Scientist: The target is a cytotoxic translational repressor of a toxin-antitoxin stability system from Cyanophyceae, or possibly one domain of it: MSIEVRYMRSFLADLRNIEDSAFQYVHNFVFVEFVEKPQLHCLPKLRQIDREGIFYRFTIDNYLIGIELKGEIVKFIRIIPMPDV

The starting design is a 94-residue minibinder: MRSFRELIERLRRHRNNPYIGDLAEVLLEQEDPIERIDPDDDEELAASIRRVVEPAQPEVARRRGISRDDPDLVIAAEYLVLKLFKYLKALRRQ

Folding the sequences together gives this model.
């Protein structure tokens, strides 16, 4: 059983808007590191965020990333800056 | 400026997710301000915040004609919970 990774257009658009200093780190994690070894336990601070157990979020650097997990498919939905004070 | 109203007004201008502002608007319409939530325990605090934010999701869904399980709405609600948690924690340290 292998996990397939997909990306929504909204996610790709969000990625283009993140800070330059974070872009290479986030891009490398999402498109290279995770894709090479797509294991859910590698997603930092992964948490279920819906009632049905389909949508999750994790955090990397100063960003919150929303994903859909359905069967063997992980779909990246959005990137939002982590809330600050 | 640390009032809940001022925080929510800033979030209404947030453009990274389409529903953060909508959720913030619903929270501003509530009679009791979230600022009264003050459990000492972090888990209880987060749970109390979620209880306030959770009813706003179906109301936003109704206003926008979308599912309450719309992925952008669900993600926006989680963002708001995290933001309010950080806000209240910072407020209590002062």
């Amino acid at each position: 059983m292998s996990i397939e990774v997909r990306y929504m257009r909204s996610f790709l658009a969000d990625l283009r808007n993140i800070e330059d200093s974070a872009f290479q780190y986030v891009h490398n994690f999402v498109f290279v590191e995770f894709v090479e070894k797509p294991q859910l336990h590698c997603l930092p601070k992964l948490r279920q965020i819906d009632r049905e157990g389909i949508f999750y979020r994790f955090t990397i650097d100063n960003y919150l990333i929303g994903i859909e997990l359905k069967g063997e498919i992980v779909k990246f939905i959005r990137i939002i800056p982590m809330p600050d004070v | 400026m640390r009032s809940f109203r001022e925080l929510i007004e800033r979030l209404r201008r947030h453009r990274n997710n389409p529903y953060i502002g909508d959720l913030a608007e619903v929270l501003l319409e509530q009679e009791d301000p979230i600022e009264r939530i003050d459990p000492d325990d972090d888990e209880e605090l987060a749970a109390s915040i979620r209880r306030v934010v959770e009813p706003a999701q179906p109301e936003v869904a109704r206003r926008r004609g979308i599912s309450r399980d719309d992925p952008d709405l669900v993600i926006a609600a989680e963002y708001l919970v995290l933001k309010l948690f950080k806000y209240l924690k910072a407020l209590r340290r002062q």

Where do they meet?

Colleague: Every structure and binding outcome here is computed, not measured. The binder's fourth helix lies across target strands carrying Phe55, Arg57, Ile77, Arg78 and Ile80, and reaches the target loops around Ile49 and Pro83. Residues are the binder's unless I assign them to the target.

Scientist: Arg50, in helix 3, rests against target Arg47 and near target Arg57, both positive like itself. What does R50P do?

Colleague: Predicted binding is much weaker, and the mutant has no reliable placement. Proline removes the charge but probably disrupts the helix.

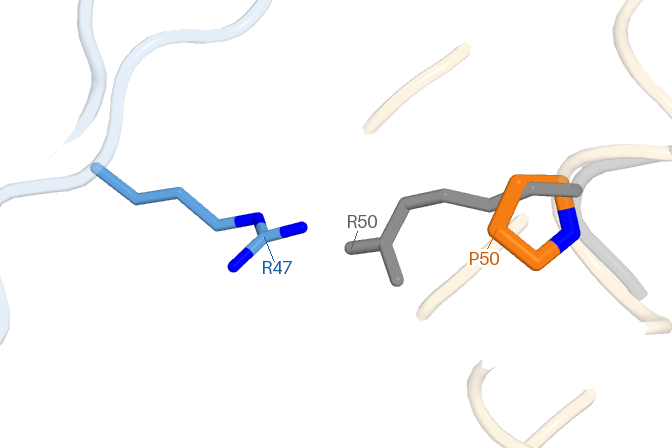
R50P, overlaid on the earlier pose near target Arg47, with the old side chain gray, the new one orange and target residues blue. Throughout, dashed lines are the polar contacts of just the one model drawn; the text goes by what most predictions agree on, which may be fewer bonds.

Scientist: What about R50Q with P71I, V74F and K83R? In helix 4, Pro71 touches target Phe55 and Ile77, Val74 meets target Ile49 and Asp50, and Lys83 contacts target Pro83 and Asp84.

Colleague: The modelled interaction gets weaker, so the starting design remains the current lead. The pose is uncertain, and no single substitution can be blamed.

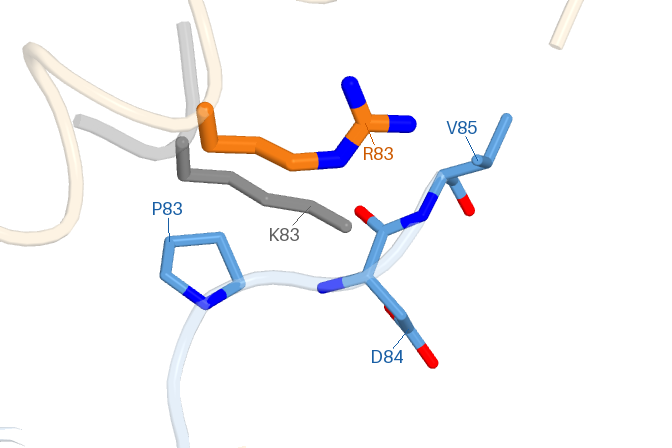
K83R beside target Pro83, Asp84 and Val85.

Scientist: Glu78, in helix 4, lies against target Ile49 and forms a salt bridge with target Arg57. How does E78D fare?

Colleague: It is predicted to bind better and becomes the current lead. Asp78 keeps both partners, Leu82 shifts from target Pro83 to target Arg57 and Leu64, and Arg50 is no longer near target Arg57. The shorter acid may let the helix settle more favorably.

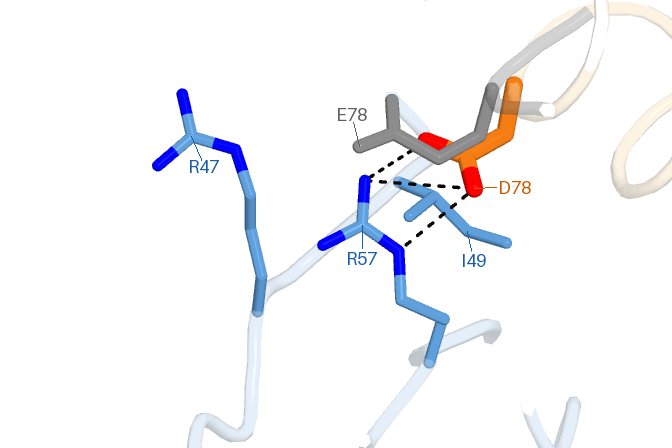
E78D with target Arg47, Ile49 and Arg57.

Scientist: Further along, Lys86 touches target Pro83 and hydrogen-bonds to its backbone. What happens with K86W?

Colleague: Predicted binding is far weaker, with no dependable pose. A rigid indole probably cannot replace lysine's flexible reach to that backbone.

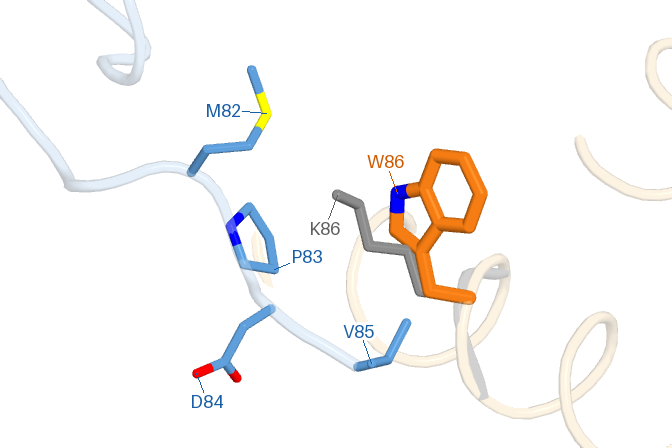
K86W, overlaid on the earlier pose, with target Met82, Pro83, Asp84 and Val85.

Scientist: And N16V, where the loop residue Asn16 only grazes target Arg78?

Colleague: That mutant is predicted to bind much worse, and its position is unresolved. So faint a contact doesn't explain this. The loop may need a backbone shape that branched valine resists.

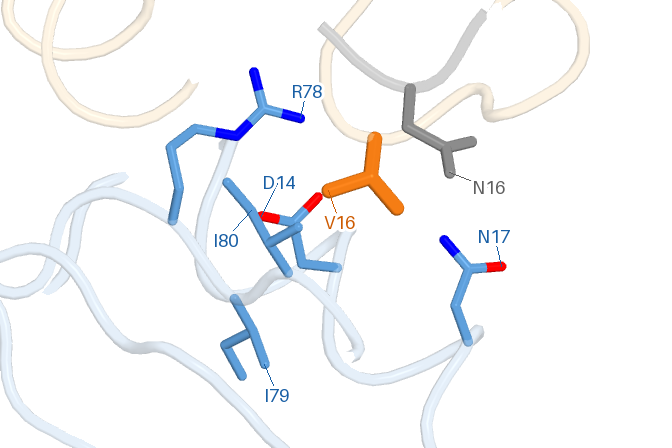
N16V near target Arg78, Ile79 and Ile80.

Scientist: Lys83 touches target Pro83 and holds target Asp84 through a salt bridge and a hydrogen bond to its backbone. What does K83A do?

Colleague: The modelled interaction gets stronger, and the substitution is kept. Ala83 retains only target Pro83, but Arg10 takes over both bonds to target Asp84, and Leu7 meets target Val85. A small side chain may make room for the target's tail to reach them.

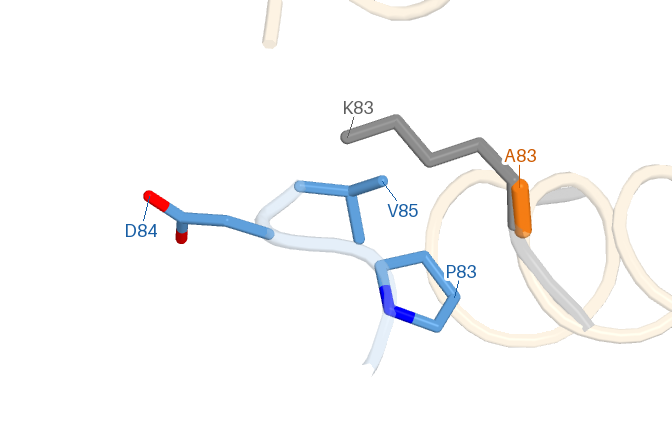
K83A beside target Pro83, Asp84 and Val85.

Scientist: Consider M1P, N16G and D69S in loops, with V81R in helix 4. Met1 and Val81 have no stable partners, and Asp69 brushes target Phe55. Asn16 now hydrogen-bonds through its backbone to target Arg78, and also bonds to the backbone of target Ile79.

Colleague: Predicted binding is stronger, and all four enter the current lead. Pro1 touches target Val85, Arg81 hydrogen-bonds to the backbone of target Ile49, Gly16 keeps just the bond to target Arg78, and Ser69 still brushes target Phe55. Glu54 gains a salt bridge to target Arg51, while Arg10 releases target Asp84. The credit cannot be divided among the substitutions.

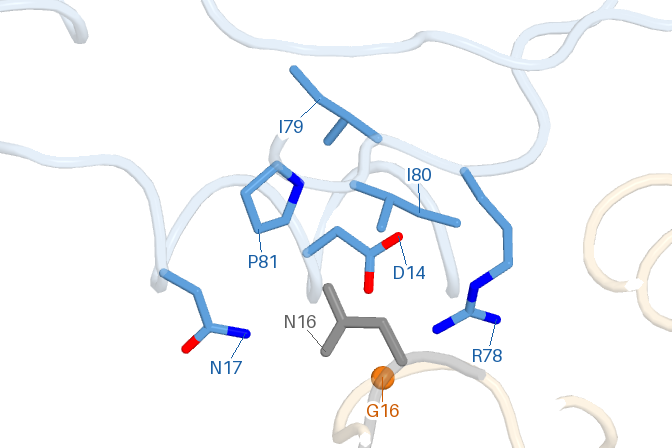
N16G near target Arg78, Ile79 and Ile80.

Scientist: What of F4Y, G16N, N17F and A46R together? Phe4 and Ala46, in helices 1 and 3, make no lasting contact. Gly16 has its backbone bond, and Asn17 skims target Arg78 and Ile80.

Colleague: Predicted binding is about the same, so none is kept. Phe17 rests on target Arg78 and Ile80, but Asn16 and Tyr4 have no stable partner, Arg46 approaches the like-charged target Arg47, and Tyr79 loses target Leu64. Gains and losses may cancel.

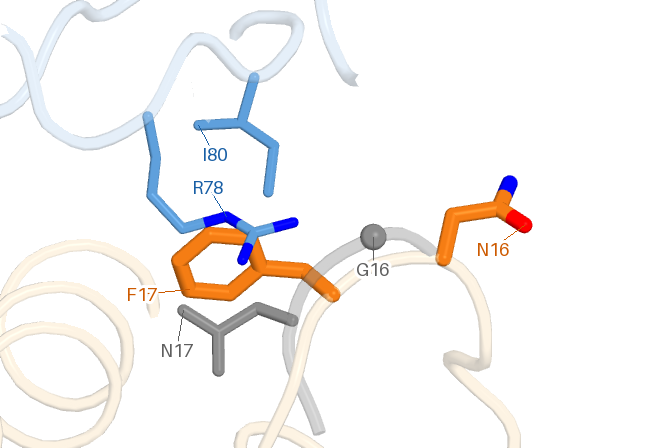
N17F and G16N with target Arg78 and Ile80.

Scientist: Arg2, in the opening loop, has no regular partner on the target. Does R2P matter?

Colleague: The modelled interaction hardly changes, and the current lead stands. Pro2 also finds no partner. Pro1 loses target Val85, which suggests that contact is dispensable.

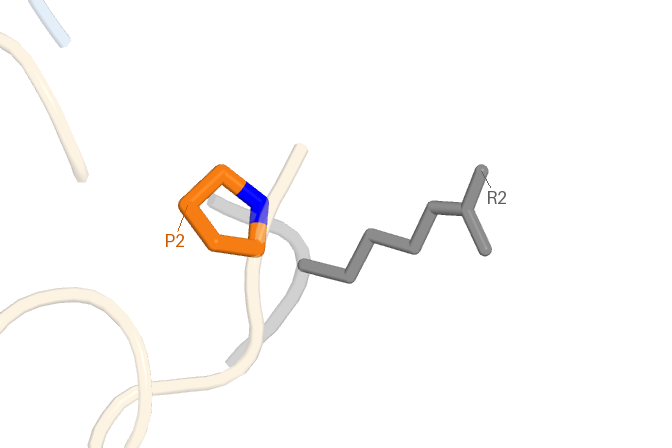
R2P, with no target residue close enough to draw.

Scientist: Tyr79, in helix 4, nestles against target Leu64, Ile80 and Pro83. How about Y79R?

Colleague: It is predicted to bind far worse. Arg79 keeps target Ile80 and Pro83 and hydrogen-bonds to the backbone of target Pro81, but loses target Leu64. That loss was tolerated earlier, so the likelier problem is replacing an aromatic ring with a charge in a nonpolar patch.

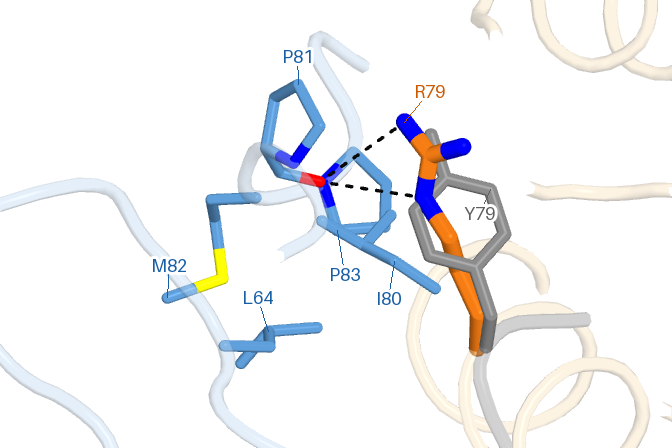
Y79R among target Leu64, Ile80, Pro81 and Pro83.

Scientist: What about D38E, at a loop position without persistent target contact?

Colleague: Predicted binding is essentially unchanged, and Asp38 stays. Glu38 doesn't engage the target either, so its extra length probably matters little.

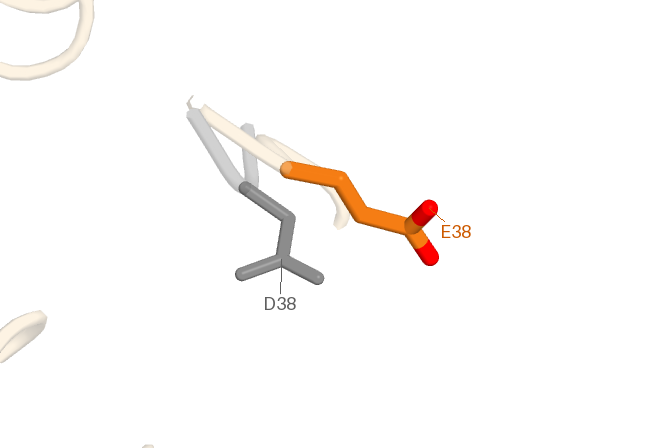
D38E, with no target residue in drawing range.

Scientist: Asp72, in helix 4, forms a salt bridge with target Arg78. What follows from D72Q?

Colleague: The mutant is predicted to bind about as well and isn't adopted. Gln72 lies against target Arg78 and hydrogen-bonds to it and to target Ser10, which may compensate for the lost charge pairing.

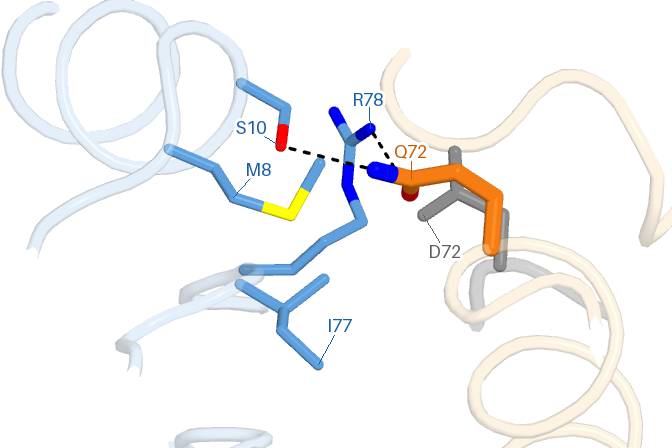
D72Q with target Ser10 and Arg78.

Scientist: In the same helix, Leu82 now touches target Leu64 and Pro83. And with L82V?

Colleague: There is little change in predicted binding, so Leu82 remains. Valine reaches both partners, suggesting that a smaller nonpolar side chain suffices.

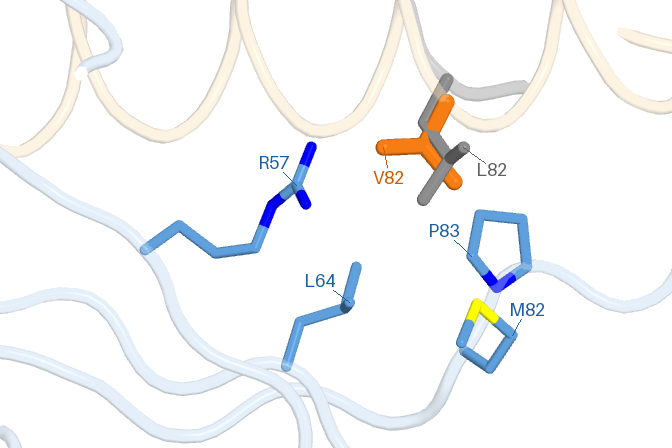
L82V among target Arg57, Leu64, Met82 and Pro83.

Scientist: Glu54, in helix 3, pairs with target Arg51. What does E54D do?

Colleague: The modelled interaction stays about level, and Glu54 is retained. The shorter Asp54 loses the salt bridge, so that pairing probably contributes little.

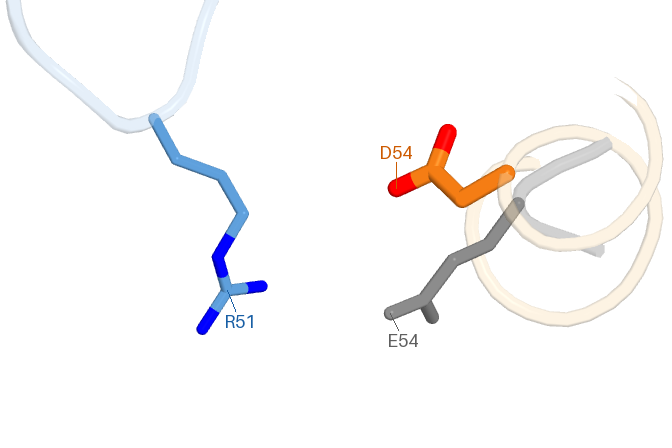
E54D near target Arg51.

Scientist: Take P71W, V74Y, D78E and Y87D, all in helix 4. Pro71 touches target Phe55 and Ile77, Val74 target Ile49 and Phe55, Asp78 target Ile49 and Arg57, and Tyr87 target Val85.

Colleague: Predicted binding is much weaker, and no trustworthy arrangement emerges. The large rings may crowd the surface around target Phe55, but the mutant also undoes E78D and removes Tyr87's ring, so the cause is unresolved.

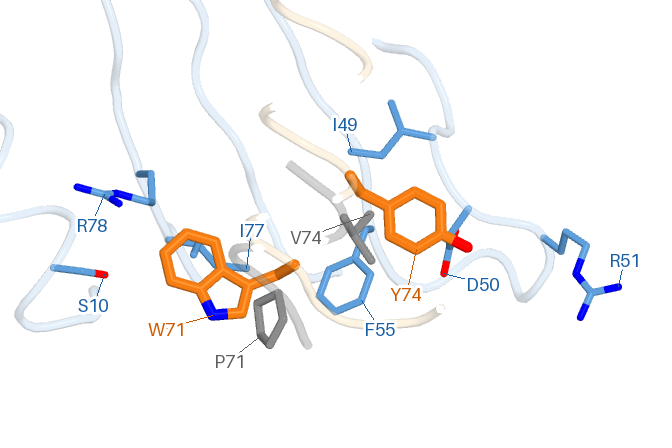
P71W and V74Y near target Ile49, Phe55 and Ile77.

Scientist: And P1L, D72W, D78E and L82M? Pro1 touches target Val85, Asp72 and Asp78 pair with target Arg78 and Arg57 respectively, and Leu82 meets target Leu64 and Pro83.

Colleague: The modelled interaction gets far weaker. Those partners all stay in contact, while Trp72 adds target Ser10 and Met82 adds the target's own Met82. However, the salt bridge to target Arg78 disappears, Tyr79 loses target Leu64, and Arg81 loses its bond to target Ile49. Longer side chains may unseat the helix, though no substitution is isolated here.

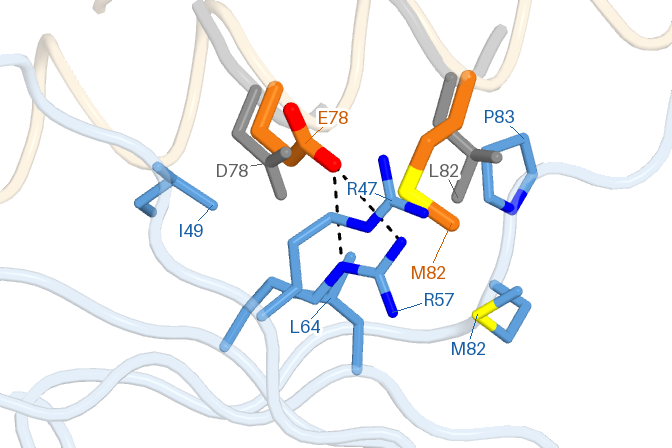
L82M and D78E with target Ile49, Arg57, Leu64, Met82 and Pro83.

Scientist: Which design is best overall?

Colleague: The one carrying M1P, N16G, D69S, E78D, V81R and K83A, which has a confidently modelled interface and is predicted to bind far better than the start: PRSFRELIERLRRHRGNPYIGDLAEVLLEQEDPIERIDPDDDEELAASIRRVVEPAQPEVARRRGISRSDPDLVIAADYLRLALFKYLKALRRQ

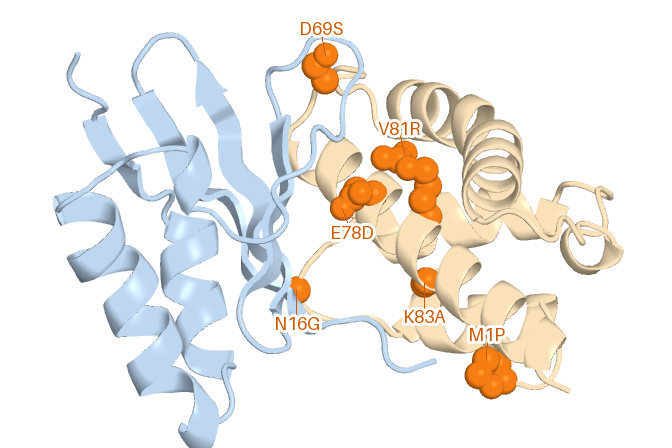
The final complex, with the target pale blue, the binder pale orange and side chains that differ from the start as orange spheres.

Scientist: So what does this target want from a binder?

Colleague: The predictions favor a closely fitting helix with a nonpolar face. Pro71, Val74 and Ile75 cover target Ile49, Phe55 and Ile77, while aromatic Tyr79 and leucine or valine at 82 meet target Leu64 and Pro83. They favor a short acid at 78 for target Arg57, small alanine at 83, and aspartate or glutamine at 72 for target Arg78. Arg81 bonds to the target's backbone, Lys86 and Tyr87 meet its tail, and glycine or asparagine suits loop position 16.

They argue against proline at 50, valine at 16, arginine at 79 and tryptophan at 86. Bulkier residues at 71, 72 and 74 also look risky, although that evidence comes only from combined substitutions.